Mutating a nanobody against an Actinomycetes response regulator

Target, a response regulator transcription factor from Actinomycetes (possibly a single domain of it): MEVVHLTRTELLVLRELTTGQTLAKVAGTTFTSVNTIKTHVRSIYRKLGVGSRAEAIARARELRLLK

Starting nanobody: QVQLAESGGGLVQAGGSLRLSCAASGRGFDPLGMGWFRQAPGKERDFVAGISESGGSTYYADSVKGRFTITRDNYKNTLYLQMDSLKPEDTAVYYCKGFFYDRRRGIVEAVWGQGTLVTVSS

This is the structural model for those sequences.
Amino acid sequence: MEVVHLTRTELLVLRELTTGQTLAKVAGTTFTSVNTIKTHVRSIYRKLGVGSRAEAIARARELRLLK
Amino acid sequence: QVQLAESGGGLVQAGGSLRLSCAASGRGFDPLGMGWFRQAPGKERDFVAGISESGGSTYYADSVKGRFTITRDNYKNTLYLQMDSLKPEDTAVYYCKGFFYDRRRGIVEAVWGQGTLVTVSS
């Protein structure tokens, strides 16, 4: 069985991506740098097999990684 | 469900100090990063200070660096903001925000407190 595993930090970033804010604002609300957020976003997209924020959110909801 | 409750706000003279507390309550959650935001009348809610899950990294808005200190007590699940050398421009409602991992559902929730008013008089 294929299982997608996001770290708790990646789940936190994923949660904040749903607000529709720029990555700079997401960095602020998650208490980190823009470069760190970009690294997490790249990892999230790779693990979910997607290329955009909209796709990541949709895929994450399908997998119950977001409510 | 996790709830956040702020306390410690009030009226203080410029140059004075206040300490804000934010107590997290709830079961089945693991606390992650937390921080403080503030909203002055007619303005957007702005970042003030943040702290990592472990407490090993802290972050401050430029306007408060050197005057405010964020700490956390992970045993009590409580976040603190020590505010020194207060200025009238620090007048705002201060909000606590935290991220919490729901062990049962495997997701992260963002939670805001209700806010506590800080008024700094000249």

The site on the target includes a helical stretch carrying Arg8, Leu11, Leu12, Arg15 and Glu16, a helix end and loop from Lys25 to Ser33, and the tail from Arg64 to Lys67. The nanobody meets it with all three CDR loops and part of its framework. Residues are numbered sequentially along each chain, not by an antibody scheme.

All structures and binding outcomes here are computed, and none has been measured. Each mutant is made from, and compared with, the current lead, which is initially the starting nanobody.

1. Could Ala110 to Pro give the binder a tighter hold on the target? Result: Yes, a tighter hold is predicted. In CDR3, Ala110 only grazes the target's Arg15 and Glu16, whereas proline rests against Arg15. Elsewhere, the binder's Tyr59 gains contact with target Thr32. The ring may help by adding nonpolar surface and stiffening the backbone. This mutant becomes the current lead.

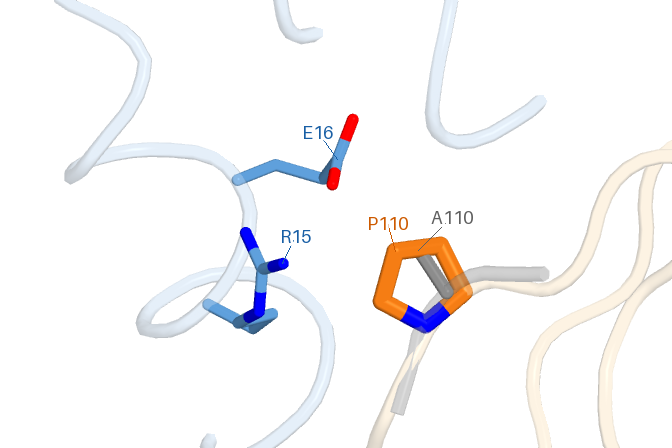
Ala110 to Pro beside target Arg15 and Glu16, with the old side chain gray, the new one orange and target residues blue. Dashes in these pictures mark polar contacts in a single prediction; a bond that most other predictions lack is treated as absent in the text.

2. Does Asp30 to Ser improve binding, or is it a liability? Result: It is a predicted liability. Asp30, in CDR1, lies against the target's Arg8 and forms a salt bridge with it. Serine is uncharged and hardly reaches the arginine, so the lost charge pair is the likely cost. Asp30 stays.

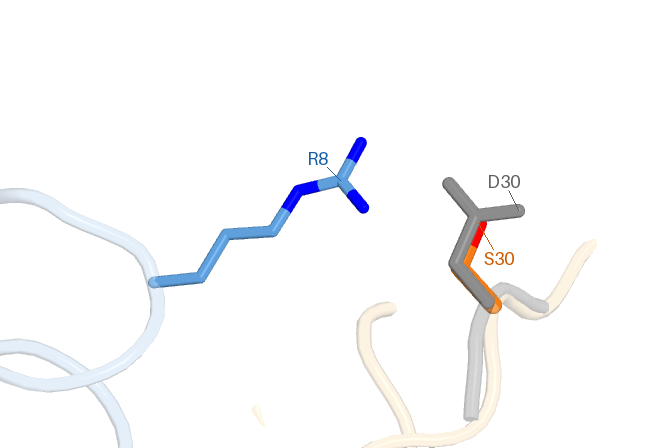
Asp30 to Ser beside target Arg8.

3. What impact do Asp30 to Glu and Tyr59 to Trp have together on binding strength? Result: Predicted binding strength decreases sharply. Glutamate keeps the salt bridge to target Arg8, but neither it nor the binder's Leu32 packs against that arginine any longer. In CDR2, tryptophan retains the tyrosine's contact with target Phe31 and loses Thr32. Both replacements conserve chemistry while adding size, which may spoil the fit, though either could be responsible. Neither is kept.

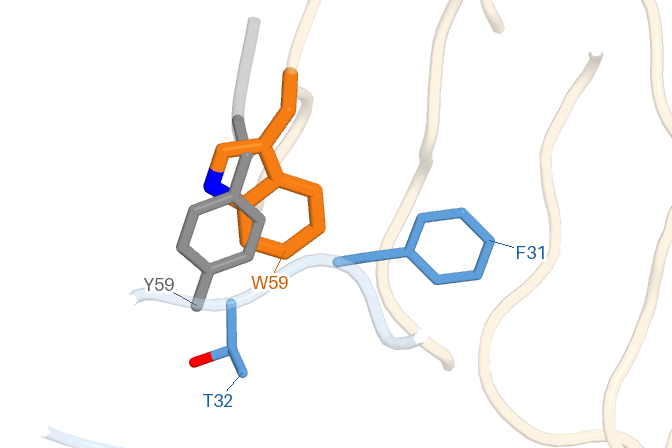
Tyr59 to Trp beside target Phe31 and Thr32.

4. How do Leu32 to Asp and Ile107 to Asn affect the binder's affinity? Result: Predicted affinity falls steeply. In the current lead, Leu32 of CDR1 sits against target Arg8 and Leu12, while Ile107 of CDR3 covers target Leu65, Leu66 and Lys67. The mutant cannot be placed reliably on the target, so its contacts are unknown. Polar groups plausibly suit these leucine-bearing patches poorly, but the two effects cannot be separated. The pair is dropped.

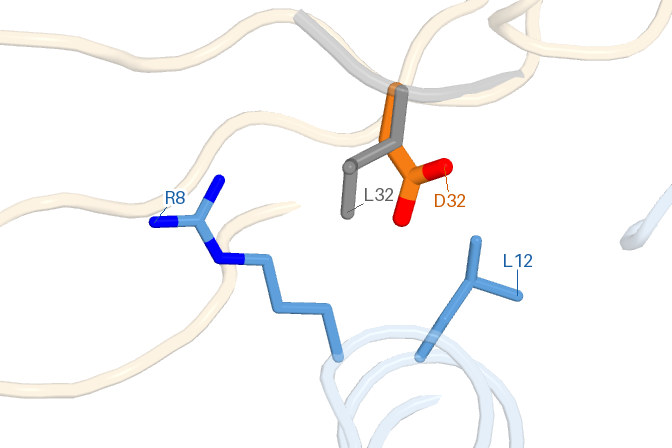
Leu32 to Asp near target Arg8 and Leu12, with the mutant overlaid on the current lead's pose.

5. What is Gly50 to Phe likely to do to binding? Result: It is expected to diminish it greatly. Gly50, in CDR2, lightly touches target Phe31, which is already surrounded by the binder's Phe37, Phe47, Tyr59 and Phe99. With phenylalanine here, no dependable binding arrangement emerges. Another ring may crowd the space that Phe31 occupies. Gly50 stays.

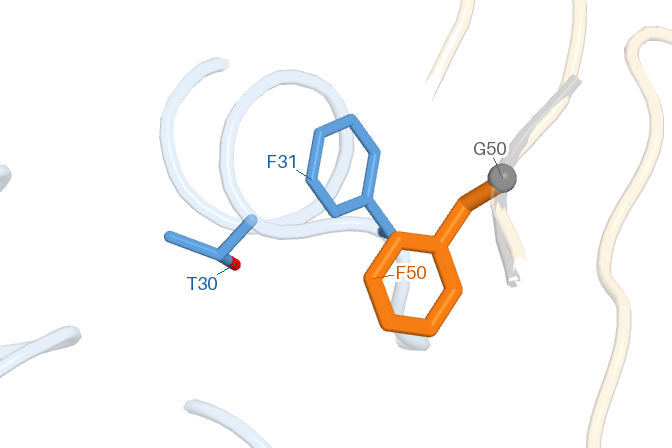
Gly50 to Phe near target Thr30 and Phe31, with the mutant overlaid on the current lead's pose.

6. Would the binder bind better or worse after Tyr59 to Leu and Tyr101 to Glu? Result: Much worse, according to the prediction. Tyr59 lies against target Phe31 and Thr32, and Tyr101 of CDR3 against target Arg8 and Leu11. The mutant's position on the target is uncertain. Glutamate could in principle pair with Arg8, but any such benefit apparently fails to offset the removal of two aromatic rings. Both tyrosines stay.

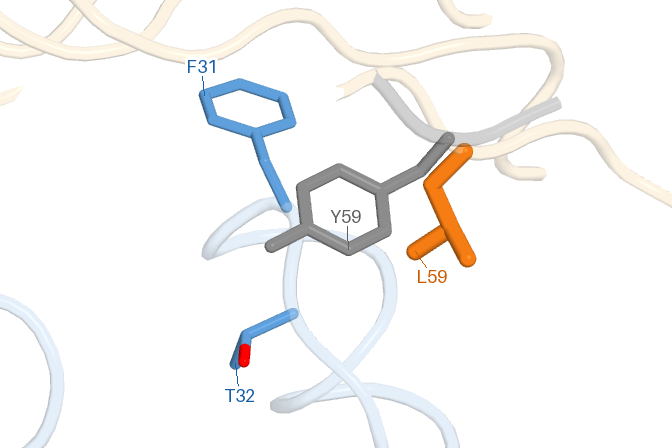
Tyr59 to Leu beside target Phe31 and Thr32.

7. Could Phe99 to Ser with Tyr101 to Ala tighten the binder's hold? Result: No, the modelled hold is far looser. Phe99, in CDR3, bridges two parts of the site, touching target Leu12 and Glu16 as well as Thr29, Thr30 and Phe31. Tyr101 adds target Arg8 and Leu11. The mutant has no convincing pose, probably because two small side chains leave much of this surface uncovered. Their separate costs are unknown, and neither is kept.

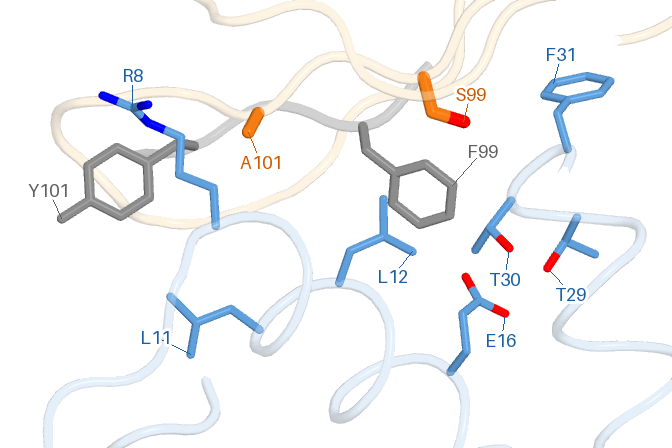
Phe99 to Ser and Tyr101 to Ala among target Arg8, Leu11, Leu12, Glu16, Thr29, Thr30 and Phe31.

8. Does Gly50 to Phe with Tyr59 to Arg improve binding, or is it a liability? Result: The pair is a predicted liability. Phe50 presses on target Phe31, but Arg59 only skims target Ala27, Gly28, Phe31 and Thr32, replacing the tyrosine's firmer contact with the last two. The binder's Leu32 also loses target Leu12. The setback is milder than with Phe50 alone, perhaps because flexible arginine leaves room for the new ring. The current lead stands.

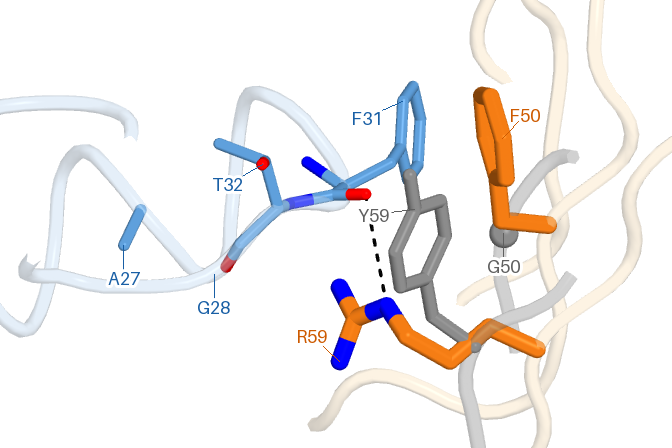
Tyr59 to Arg and Gly50 to Phe beside target Ala27, Gly28, Phe31 and Thr32.

9. What impact do Gly35 to Ile and Tyr101 to Trp have on binding strength? Result: Computed binding strength decreases greatly. Gly35, in CDR1, just brushes target Phe31, and Tyr101 rests on target Arg8 and Leu11. No trustworthy pose is found for the mutant. Branched isoleucine could crowd Phe31, or tryptophan could be too broad for the tyrosine's place. Both mutations are set aside.

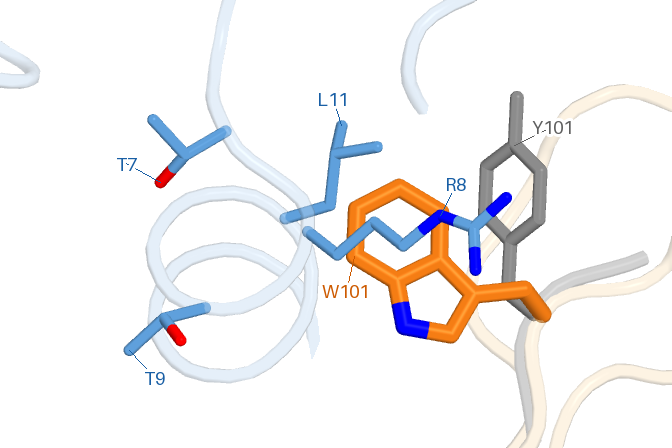
Tyr101 to Trp near target Thr7, Arg8, Thr9 and Leu11, with the mutant overlaid on the current lead's pose.

10. How does Tyr101 to Phe affect affinity? Result: There is no discernible effect on predicted affinity. Phenylalanine lies against target Arg8 and Leu11 just as tyrosine does. This suggests that the ring makes the contact and the hydroxyl adds little. With nothing gained, the current lead keeps Tyr101.

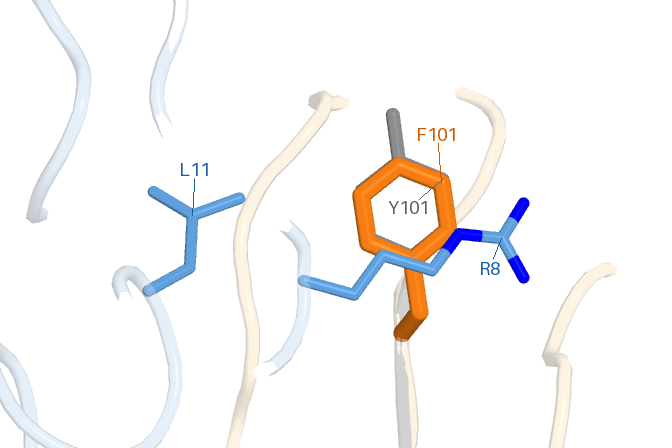
Tyr101 to Phe beside target Arg8 and Leu11.

11. What is Gly33 to Tyr likely to do to binding? Result: It is predicted to diminish it. This CDR1 position goes from a glancing touch on target Phe31 to full contact. However, the binder's Leu32 loses target Leu12, its Tyr59 loses Thr32, and its Phe99 loses Thr29. The large ring seems to win its own contact by displacing others, and it is not kept.

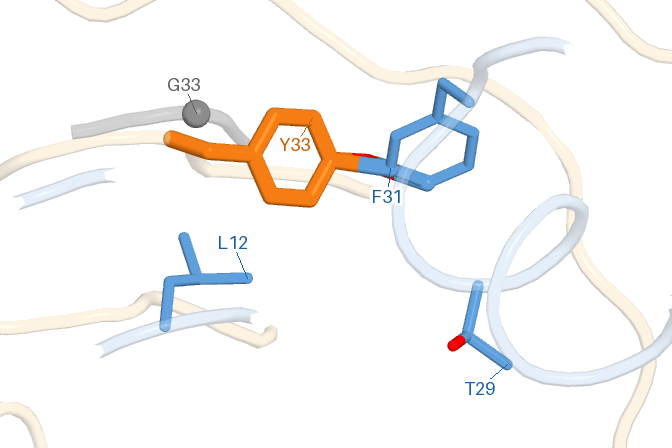
Gly33 to Tyr beside target Leu12, Thr29 and Phe31.

12. Would the binder bind better or worse after Gly33 to Pro and Gly56 to Ser? Result: Better, by prediction. Where glycine scarcely meets target Phe31, Pro33 nestles against both Phe31 and Leu12, although the binder's Tyr59 loses target Thr32. Position 56, in CDR2, makes no lasting target contact as either residue. Compact proline may fill a gap too small for tyrosine, but an indirect contribution from Ser56 cannot be excluded. Both mutations enter the current lead.

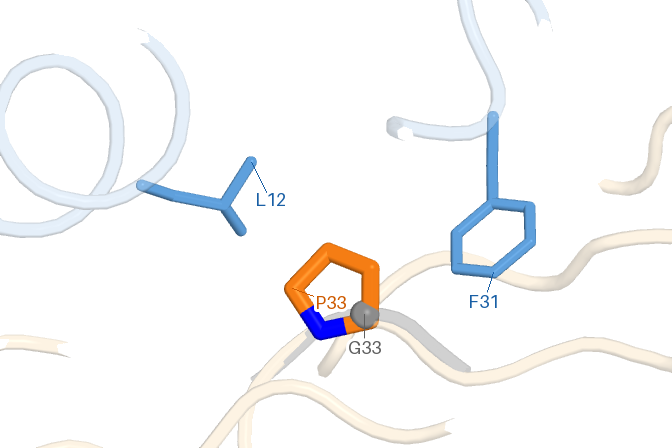
Gly33 to Pro beside target Leu12 and Phe31.

13. Could Gly28 to Ser with Phe29 to Ser give a tighter hold? Result: Yes, the computed hold is tighter. Neither CDR1 position touches the target consistently beforehand, and afterward only Ser29 grazes target Arg8. Elsewhere, the binder's Phe47 gains target Gly28, Tyr59 regains Thr32, and Ile107 picks up Leu66. Meanwhile its Leu32, Phe99 and Tyr101 stop packing on target Arg8, Thr29 and Leu11, respectively. The binder may settle differently, but these contacts do not clearly explain the gain. Both serines join the current lead.

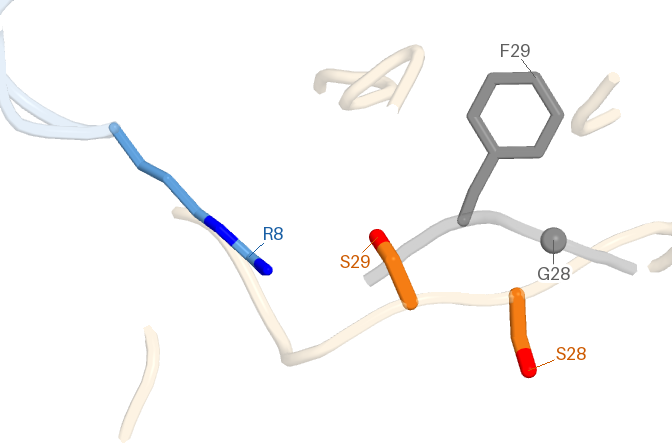
Phe29 to Ser and Gly28 to Ser near target Arg8, with the previous binder overlaid on the new pose.

14. Does Leu32 to Phe with Val108 to Leu improve binding, or is it a liability? Result: It is a severe liability in the prediction. Leu32 by now only brushes target Arg8, while Val108 of CDR3 fits against target Leu11 and Leu12. The mutant finds no reliable pose. Both side chains remain hydrophobic, so added bulk or altered shape at either position is the likelier problem. Neither is kept.

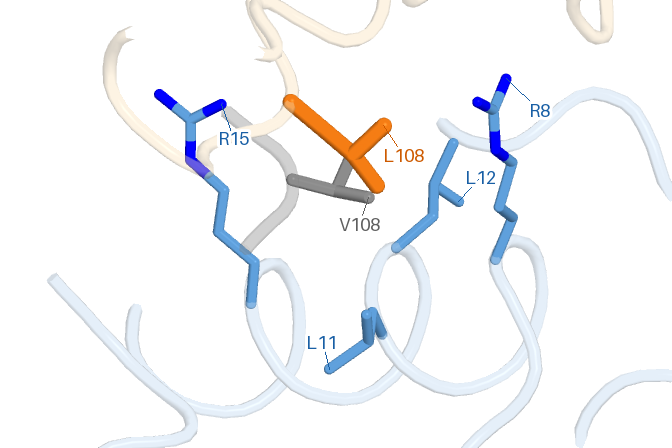
Val108 to Leu beside target Arg8, Leu11, Leu12 and Arg15.

15. What impact do Phe99 to Trp and Tyr101 to Trp have on binding strength? Result: Predicted binding strength drops markedly. Trp99 keeps target Leu12, Glu16 and Thr30 and reaches Arg15, but gives up Phe31. Trp101 rests on target Arg8 as tyrosine does, and the binder's Leu32 returns to that arginine. Losing Phe31 may matter, although Trp101 also features in the unfavorable ninth mutant, so the blame is unresolved. The current lead stands.

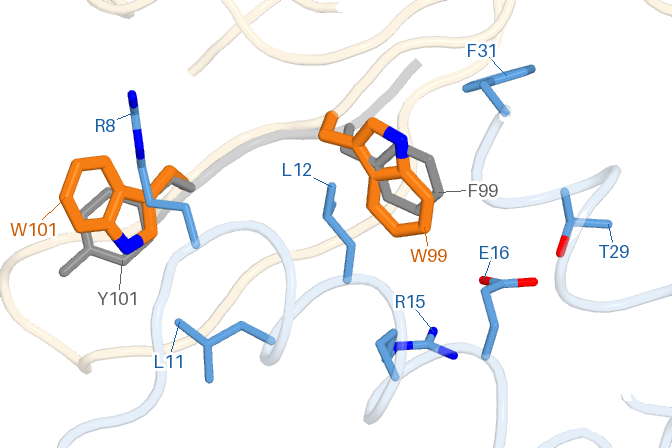
Phe99 to Trp and Tyr101 to Trp among target Arg8, Leu11, Leu12, Arg15, Glu16, Thr29 and Phe31.

16. How does Pro110 to Arg affect affinity? Result: Modelled affinity decreases greatly. Like proline, arginine packs against target Arg15, and it adds a hydrogen bond to that residue's backbone and a salt bridge to target Glu16. The binder's Val108 also gains a backbone hydrogen bond to Arg15, and its Tyr101 regains target Leu11. Yet Arg110 brings a positive charge close to Arg15. The binder's Lys97 loses both target Phe31 and its hydrogen bond to the Thr29 backbone, and its Phe47 loses target Gly28. Repulsion, these losses and a less constrained backbone may together outweigh the new bonds. Pro110 stays.

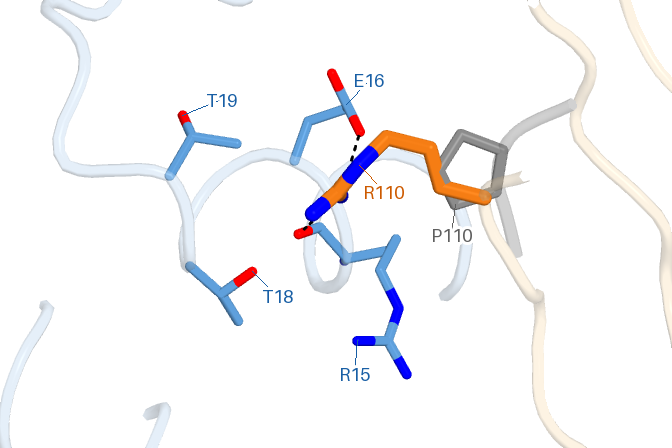
Pro110 to Arg beside target Arg15, Glu16, Thr18 and Thr19.

The best design overall is the thirteenth mutant, carrying Gly28 to Ser, Phe29 to Ser, Gly33 to Pro, Gly56 to Ser and Ala110 to Pro. It is predicted to bind far better than the starting nanobody, and its interface is modelled with confidence.

Final nanobody: QVQLAESGGGLVQAGGSLRLSCAASGRSSDPLPMGWFRQAPGKERDFVAGISESGSSTYYADSVKGRFTITRDNYKNTLYLQMDSLKPEDTAVYYCKGFFYDRRRGIVEPVWGQGTLVTVSS

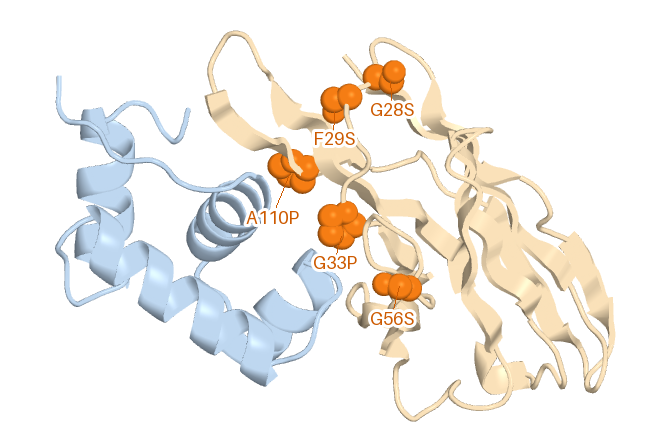
The final complex, with the target pale blue, the binder pale orange and side chains that differ from the start as orange spheres.

What does this target want from a binder? The predictions favor a close-fitting, largely aromatic pocket around target Phe31, built from the binder's Phe37, Phe47, Tyr59 and Phe99, with Pro33 and Lys97 alongside and glycines left at 35 and 50. On the target's helical stretch, they favor Pro33, Phe99 and Val108 against Leu12, compact Pro110 against Arg15, and tyrosine or phenylalanine at 101 against Arg8. Hydrophobic Ile107 covers the target's tail.

Opposite charges complete the modelled interface: the binder's Asp30 pairs with target Arg8, its Lys97 with Glu16, and its Glu109 with Arg15. Only the Asp30 pair is probed directly, and the predictions favor keeping it.

They disfavor large side chains at binder positions 33 and 50, and arginine at 110. Paired mutations also argue, less specifically, against stripping the aromatic rings, making Leu32 and Ile107 polar, or enlarging residues that already fit. Against this target, a new contact tends to be favored only when the surrounding interface can accommodate it.